The target was a bacterial WYL domain-containing protein.

Target sequence: MSIADAIRTRKLLQFSYDGHPRTVEPHTYGIDGKGHQALRAYQVRGGSESGEYVGWKLFHVAEMRGTAILNQGFTGPRNGYKKGDKAFARIMAEL

Starting nanobody, numbered sequentially rather than by an antibody scheme: EVQLLESGGGEVQPGGSLRLSCAASGFTSGTPVMSWYRQAPGKQREWVSVIYSDGSTDYAESVKGRFTISRDNAKNTLYLQMSSLRAEDTAVYYCTSVVRIGGLPGGAKEYWGQGTLVTVKP

All structures and outcomes here are computed predictions, not measurements, and real binding may differ.

## Round 1: Positions 106 to 108

The binder's CDR3 loop took tryptophan in place of Gly106 and valine in place of both Gly107 and Ala108. The glycines had grazed target Ile69, while Ala108 formed backbone hydrogen bonds with target Ile69 and Asn71.

Probably, these changes left the binder holding the target less tightly, as modelled. The variant could not be placed reliably, so the cause was unclear. The starting design remained the template, the base for further changes.

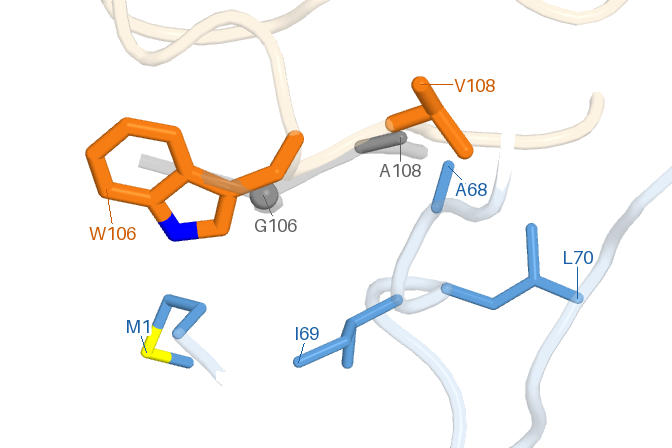
Valine in place of Ala108 and tryptophan in place of Gly106 (old gray, new orange), near target Ala68, Ile69 and Leu70 (blue). The close-ups each come from a single predicted structure, whose polar contacts are dashed; the text goes by what most predictions agree on, which may be fewer bonds.

## Round 2: Positions 52, 101 and 108

Next came glutamate in place of Tyr52, valine in place of Ile101 and isoleucine in place of backbone-bonded Ala108. Tyr52 had hydrogen-bonded to target Ser16 and the Gly19 backbone, and Ile101 had brushed target Asn71.

Here's what the trio did: it sharply lowered predicted affinity. No dependable bound structure emerged to explain why.

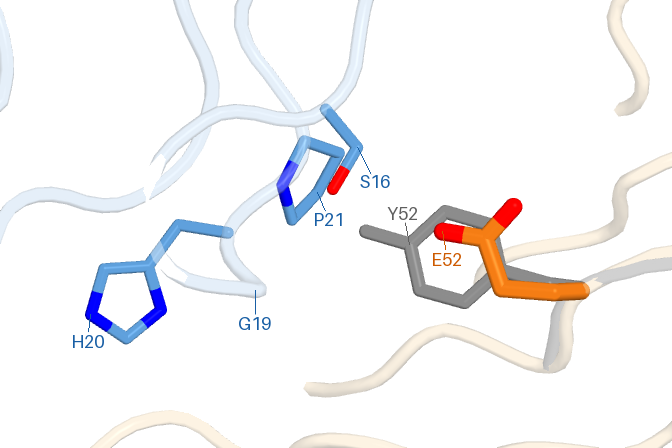
Glutamate in place of Tyr52, overlaid on the earlier pose near target Ser16 and Gly19.

## Round 3: Position 107

This round put tyrosine in place of Gly107, which had only skimmed target Ile69.

Scoring the change suggested better predicted binding, and it joined the template. The ring rested against Ile69, probably burying hydrophobic surface that glycine left exposed, although binder Asp58 stopped leaning on target Gly19.

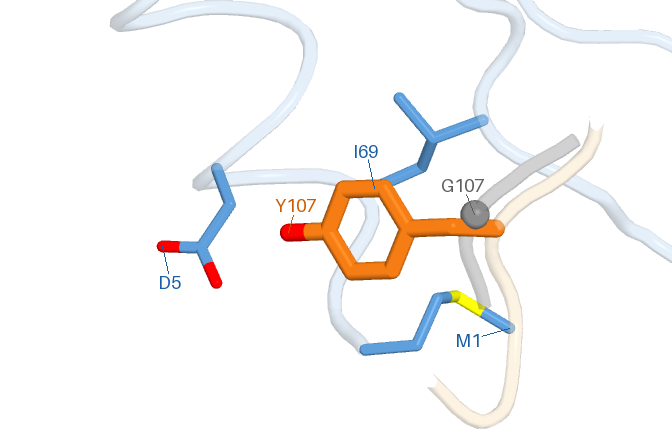
Tyrosine in place of Gly107, near target Met1, Asp5 and Ile69.

## Round 4: Position 107

Tryptophan went in place of Tyr107, the ring lying on target Ile69.

Under this change, the modelled interface became neither clearly stronger nor weaker, so tyrosine stayed. Tryptophan reached target Met1, Lys11, Leu70 and Asn71 as well as Ile69, but the wider footprint apparently added little.

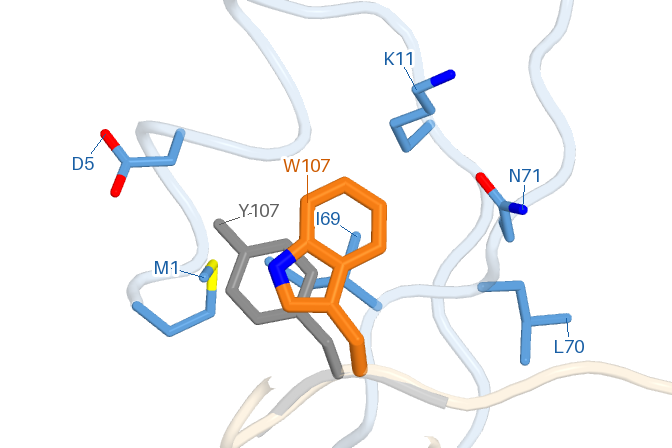
Tryptophan in place of Tyr107, near target Met1, Lys11 and Ile69 to Asn71.

## Round 5: Position 100

The binder took serine in place of Arg100, which had glancing contact with target Gly66, Thr67 and Ala68.

Afterward, it was predicted to hold on about as tightly as the template, which was retained. Serine made no lasting contact, suggesting that the arginine had contributed little.

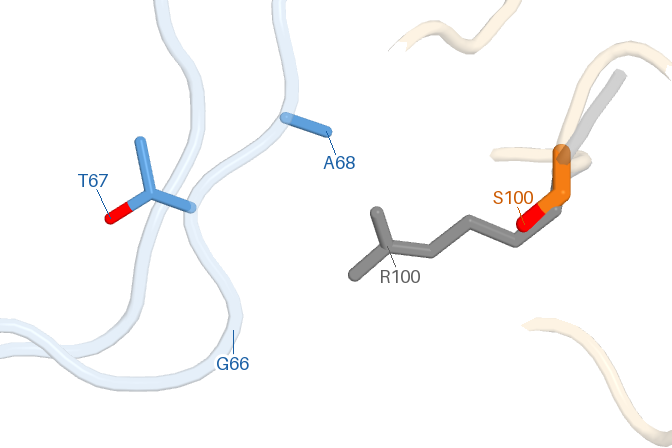
Serine in place of Arg100, near target Gly66, Thr67 and Ala68.

## Round 6: Positions 52, 58 and 106

This variant had phenylalanine in place of Tyr52, proline in place of Asp58 and alanine in place of Gly106. On the target, Tyr52 had hydrogen-bonded to Ser16 and Gly19, Asp58 to His20, and Gly106 to the Ile69 backbone.

The changes probably left binding less tight, according to the prediction. Phe52 lay against target Ser16 and Pro21, and Ala106 kept the backbone bond. Proline lost the His20 bond, a plausible cause that was not isolated.

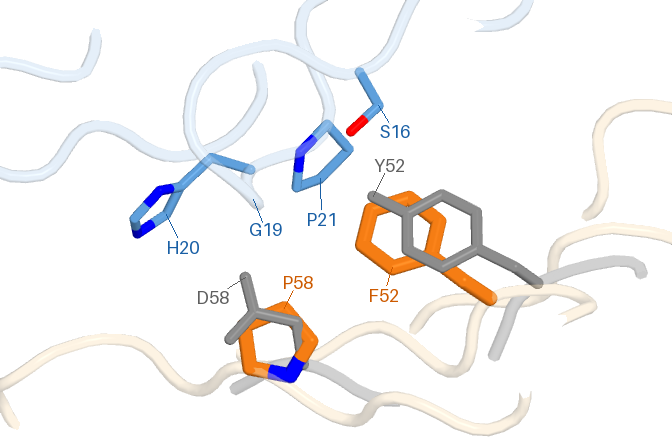
Phenylalanine in place of Tyr52 and proline in place of Asp58, near target Ser16 and His20.

## Round 7: Position 108

Glycine went in place of Ala108, whose backbone paired with target Ile69 and Asn71.

Here's what removing that methyl group did: it greatly lowered predicted affinity. The backbone bonds survived, so the contacts did not explain the drop. Glycine's flexibility may have made the paired conformation costlier to hold.

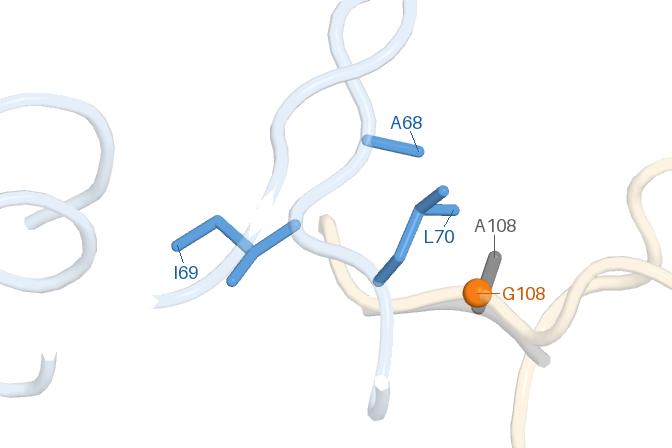
Glycine in place of Ala108, near target Ala68, Ile69 and Leu70.

## Round 8: Positions 58, 98 and 108

Asparagine in place of Asp58 and tyrosine in place of Val98 accompanied glycine in place of backbone-paired Ala108. Asp58 had bonded to target His20, and Val98 had rested on target Gln14.

Scoring suggested much poorer predicted binding, with no trustworthy placement. Glycine alone had been costly, so the other changes could not be judged.

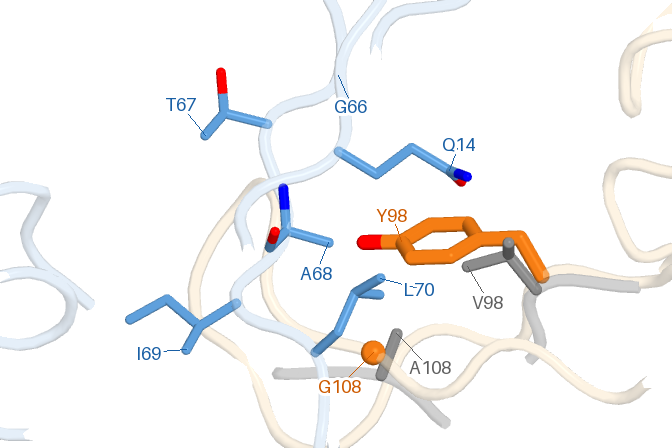
Tyrosine in place of Val98 and glycine in place of Ala108, overlaid on the earlier pose near target Gln14 and Ile69.

## Round 9: Positions 32 and 109

The binder received methionine in place of Pro32, which had no steady target contact, and glutamate in place of Lys109, which lay against target Asn71.

Under this pair, the modelled interface became stronger, and both were carried forward. Met32 reached target Ala68, and Glu109 hydrogen-bonded to Asn71. Either contact could have supplied the gain.

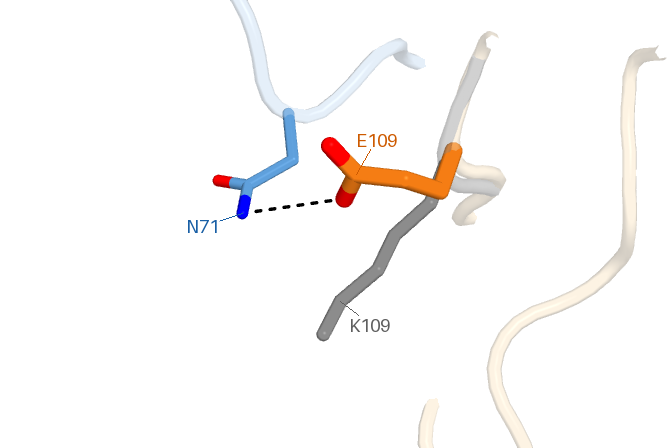
Glutamate in place of Lys109, beside target Asn71.

## Round 10: Positions 52, 58 and 105

This round tried phenylalanine in place of Tyr52, tyrosine in place of Asp58 and histidine in place of Pro105. Tyr52 had bonded to target Ser16 and Gly19, and Asp58 to His20, while Pro105 grazed target Met1.

Probably, the set left the binder far less tightly bound, as computed. Phe52 touched Ser16, Tyr58 touched Gly19 and His105 still grazed Met1. The likely cost was losing the hydrogen bonds at 52 and 58, along with the one from binder Gly106 to target Ile69.

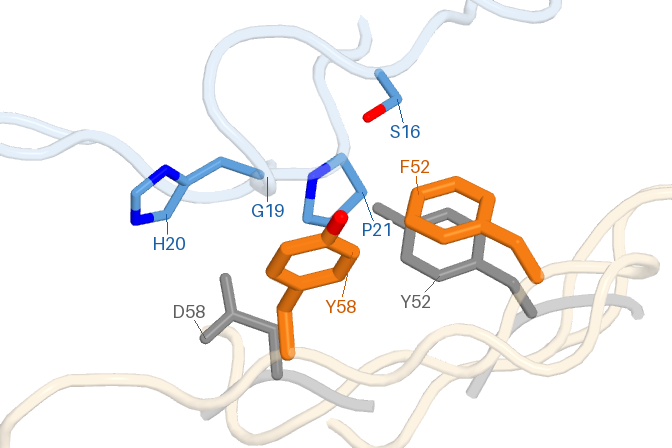
Phenylalanine in place of Tyr52 and tyrosine in place of Asp58, near target Ser16, Gly19 and His20.

## Round 11: Positions 107 and 108

Leucine went in place of Tyr107, which covered target Ile69, and glycine in place of Ala108, the backbone partner of Ile69 and Asn71.

Here's what the pair did: it lowered predicted affinity. The backbone bonds persisted and binder Asp58 regained target Gly19, but leucine scarcely reached Ile69. Lost packing and added flexibility may both have mattered.

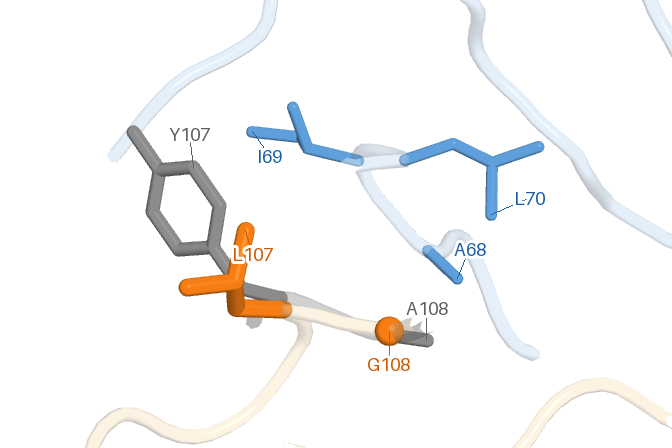
Glycine in place of Ala108 and leucine in place of Tyr107, near target Ala68 to Leu70.

## Round 12: Position 107

Serine was tried in place of Tyr107, over target Ile69.

Scoring pointed to poorer predicted binding. Serine only brushed target Met1 and Ile69, and was presumably too small to cover that hydrophobic surface.

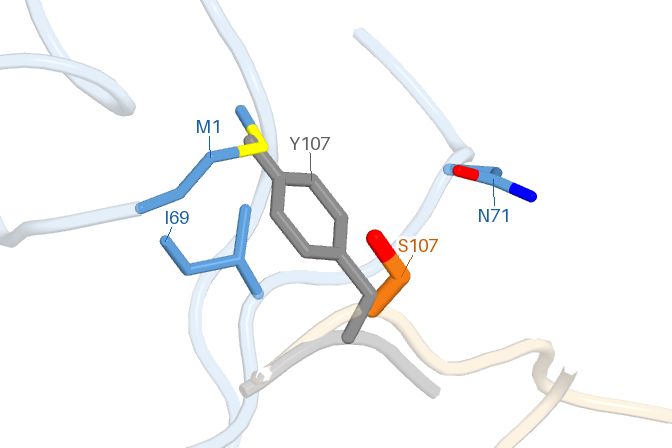
Serine in place of Tyr107, near target Met1, Ile69 and Asn71.

## Round 13: Position 107

Phenylalanine in place of Tyr107 removed the hydroxyl from the ring on target Ile69.

Under this change, the computed interface became weaker. The ring still met Ile69, and binder Asp58 picked up target Gly19, so the contacts offered no explanation. A polar group on the ring, shared by tyrosine and tryptophan, may have mattered.

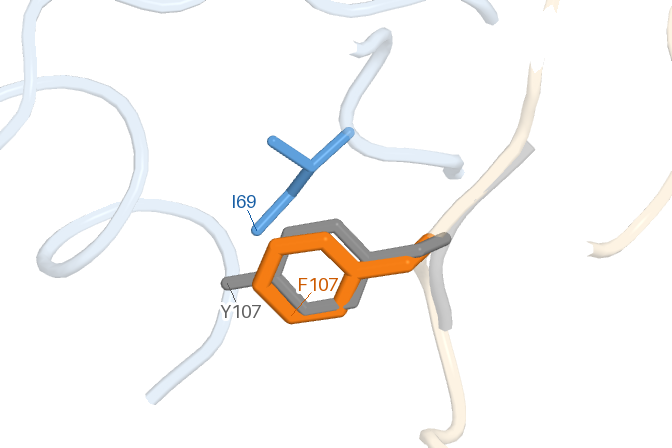
Phenylalanine in place of Tyr107, beside target Ile69.

## Round 14: Positions 32, 52 and 58

The binder took isoleucine in place of Met32, phenylalanine in place of Tyr52 and asparagine in place of Asp58. On the target, Met32 had touched Ala68, Tyr52 had bonded to Ser16 and Gly19, and Asp58 to His20.

Afterward, it was predicted to hold on more tightly than the template, and all three changes were kept. Ile32 hardly reached Ala68, but Phe52 lay across target Ser16, Gly19, His20 and Pro21, and binder Trp47 gained target Tyr53. Asn58 bonded to both His20 and the Gly19 backbone. Unlike aspartate, asparagine can donate a hydrogen bond, so it may have taken over from the lost tyrosine hydroxyl, as proline and tyrosine at 58 had not.

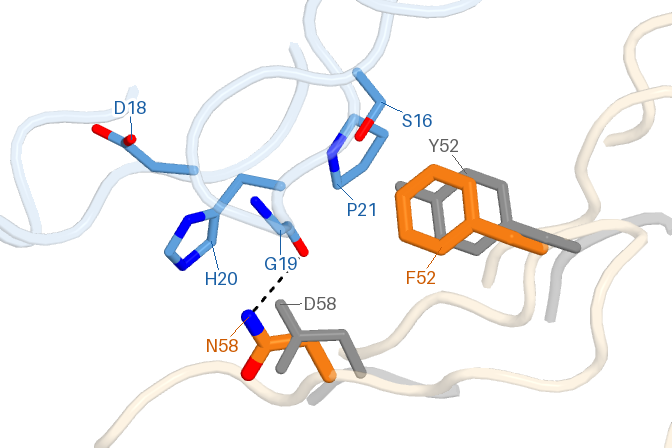
Phenylalanine in place of Tyr52 and asparagine in place of Asp58, near target Ser16 and Asp18 to Pro21.

## Round 15: Positions 33, 106 and 108

Next came threonine in place of Val33, phenylalanine in place of Gly106 and methionine in place of Ala108. Val33 had skimmed target Gln14, Gly106 had paired with target Ile69, and Ala108 with Ile69 and Asn71.

The changes probably left binding far looser, by prediction. Thr33 and Phe106 made no steady contact, while Met108 met target Ala68 and Leu70 and kept the Asn71 bond. Ile69 lost its backbone partners and its cover from binder Tyr107, suggesting that added bulk displaced the loop.

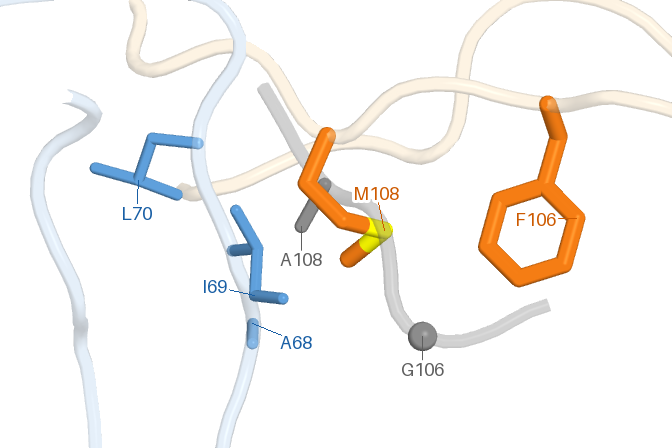
Methionine in place of Ala108 and phenylalanine in place of Gly106, near target Ala68 to Leu70.

## Round 16: Positions 33, 108 and 109

This variant carried aspartate in place of Val33, isoleucine in place of Ala108 and leucine in place of Glu109. On the target, Val33 had brushed Gln14, Ala108 had bonded to Ile69 and Asn71, and Glu109 to Asn71.

Here's what they did: they cut predicted affinity steeply. No reliable complex emerged, though crowding at 108 was one possible cause.

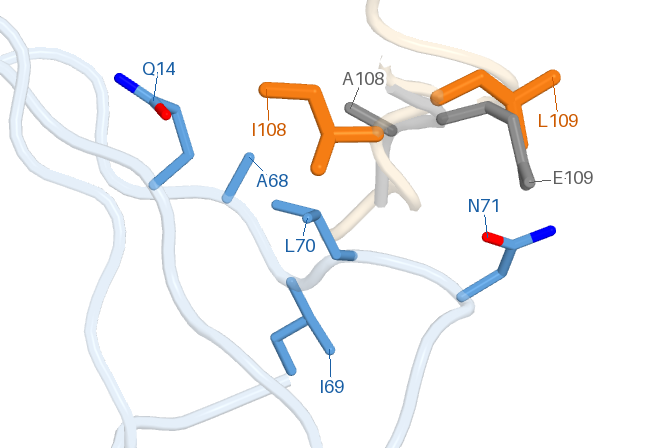
Isoleucine in place of Ala108 and leucine in place of Glu109, near target Ile69 to Asn71.

## Round 17: Positions 50, 107 and 108

Methionine went in place of Val50, alanine in place of Tyr107 and leucine in place of backbone-paired Ala108. Val50 had sat against target Pro21, and Tyr107 against target Ile69.

Scoring suggested far poorer predicted binding, and the new contacts were uncertain. Shrinking 107 and enlarging 108 both echoed earlier losses, but neither could be singled out.

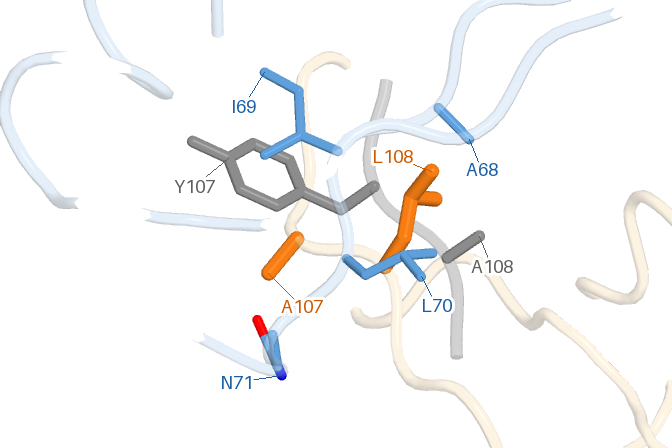
Leucine in place of Ala108 and alanine in place of Tyr107, near target Ala68 to Asn71.

## Round 18: Position 110

The binder took tryptophan in place of Glu110, which formed a salt bridge with target Arg45.

Under this change, the modelled interface became much weaker. Tryptophan touched target Thr23, Arg45 and Leu70, but binder Trp112 lost target Arg45 and binder Phe52 lost target His20. The binder's own Arg45 also sat close to the target's, so an attraction had probably given way to repulsion.

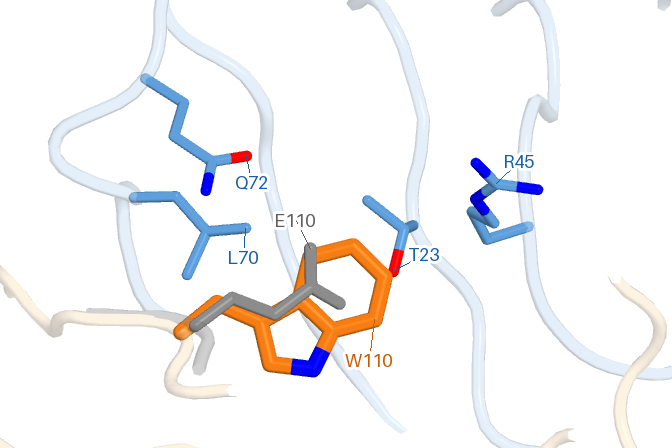
Tryptophan in place of Glu110, near target Thr23, Arg45 and Leu70.

## Round 19: Position 98

Serine went in place of Val98, which rested on target Gln14.

Afterward, the binder was expected to hold on about as tightly as the template, so valine stayed. Binder Ser98 and Glu110 both hydrogen-bonded to Gln14, while Phe52 lost target His20. New polar contacts seemingly offset the lost packing.

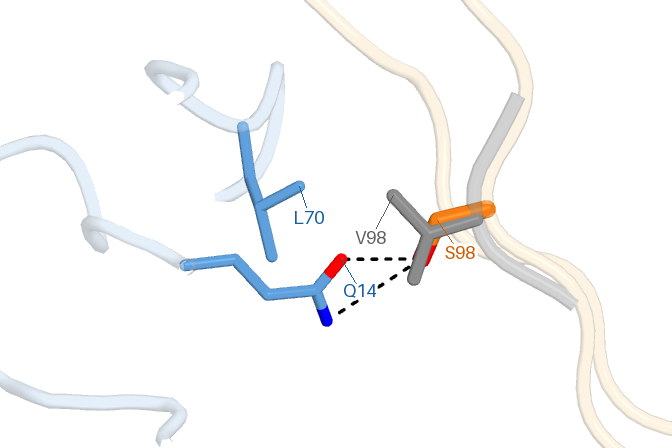
Serine in place of Val98, near target Gln14 and Leu70.

## What the target wanted

The best design came from round 14, with Ile32, Phe52, Asn58, Tyr107 and Glu109. It had a confidently modelled interface and was predicted to bind far better than the start.

Final sequence: EVQLLESGGGEVQPGGSLRLSCAASGFTSGTIVMSWYRQAPGKQREWVSVIFSDGSTNYAESVKGRFTISRDNAKNTLYLQMSSLRAEDTAVYYCTSVVRIGGLPGYAEEYWGQGTLVTVKP

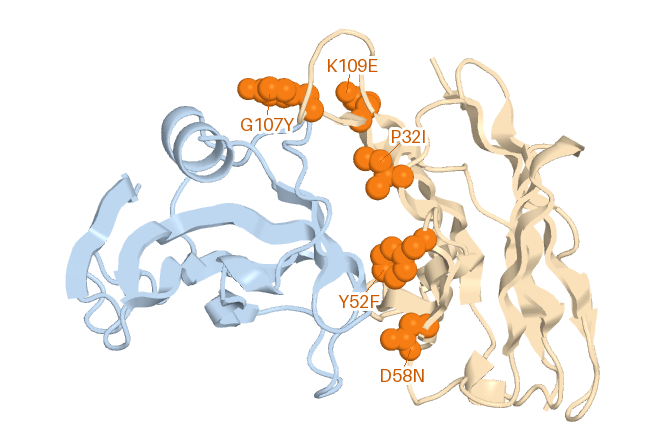
The final complex, with the target pale blue, the binder pale orange and side chains that differ from the start as orange spheres.

The predictions favored a CDR3 whose backbone paired with target Ile69 and Asn71 through Gly106 and Ala108. They preferred tyrosine or tryptophan at binder position 107, covering Ile69, and glutamate at 110, facing target Arg45. Binder Glu109 bonded to Asn71, though its benefit was never isolated.

Around target Ser16 and Gly19 to Pro21, they favored Phe52 together with the hydrogen-bonding Asn58, supported by the binder's Trp47 and Val50. Framework residues Tyr37 and Trp112 also lay against target Arg45. Binder positions 98 and 100 each tolerated serine.

The predictions argued against trading the salt bridge for bulk, putting a small residue or phenylalanine at 107, or giving up the hydrogen bonds at both 52 and 58. Every variant that replaced Ala108 also fared worse, although only glycine was tested alone.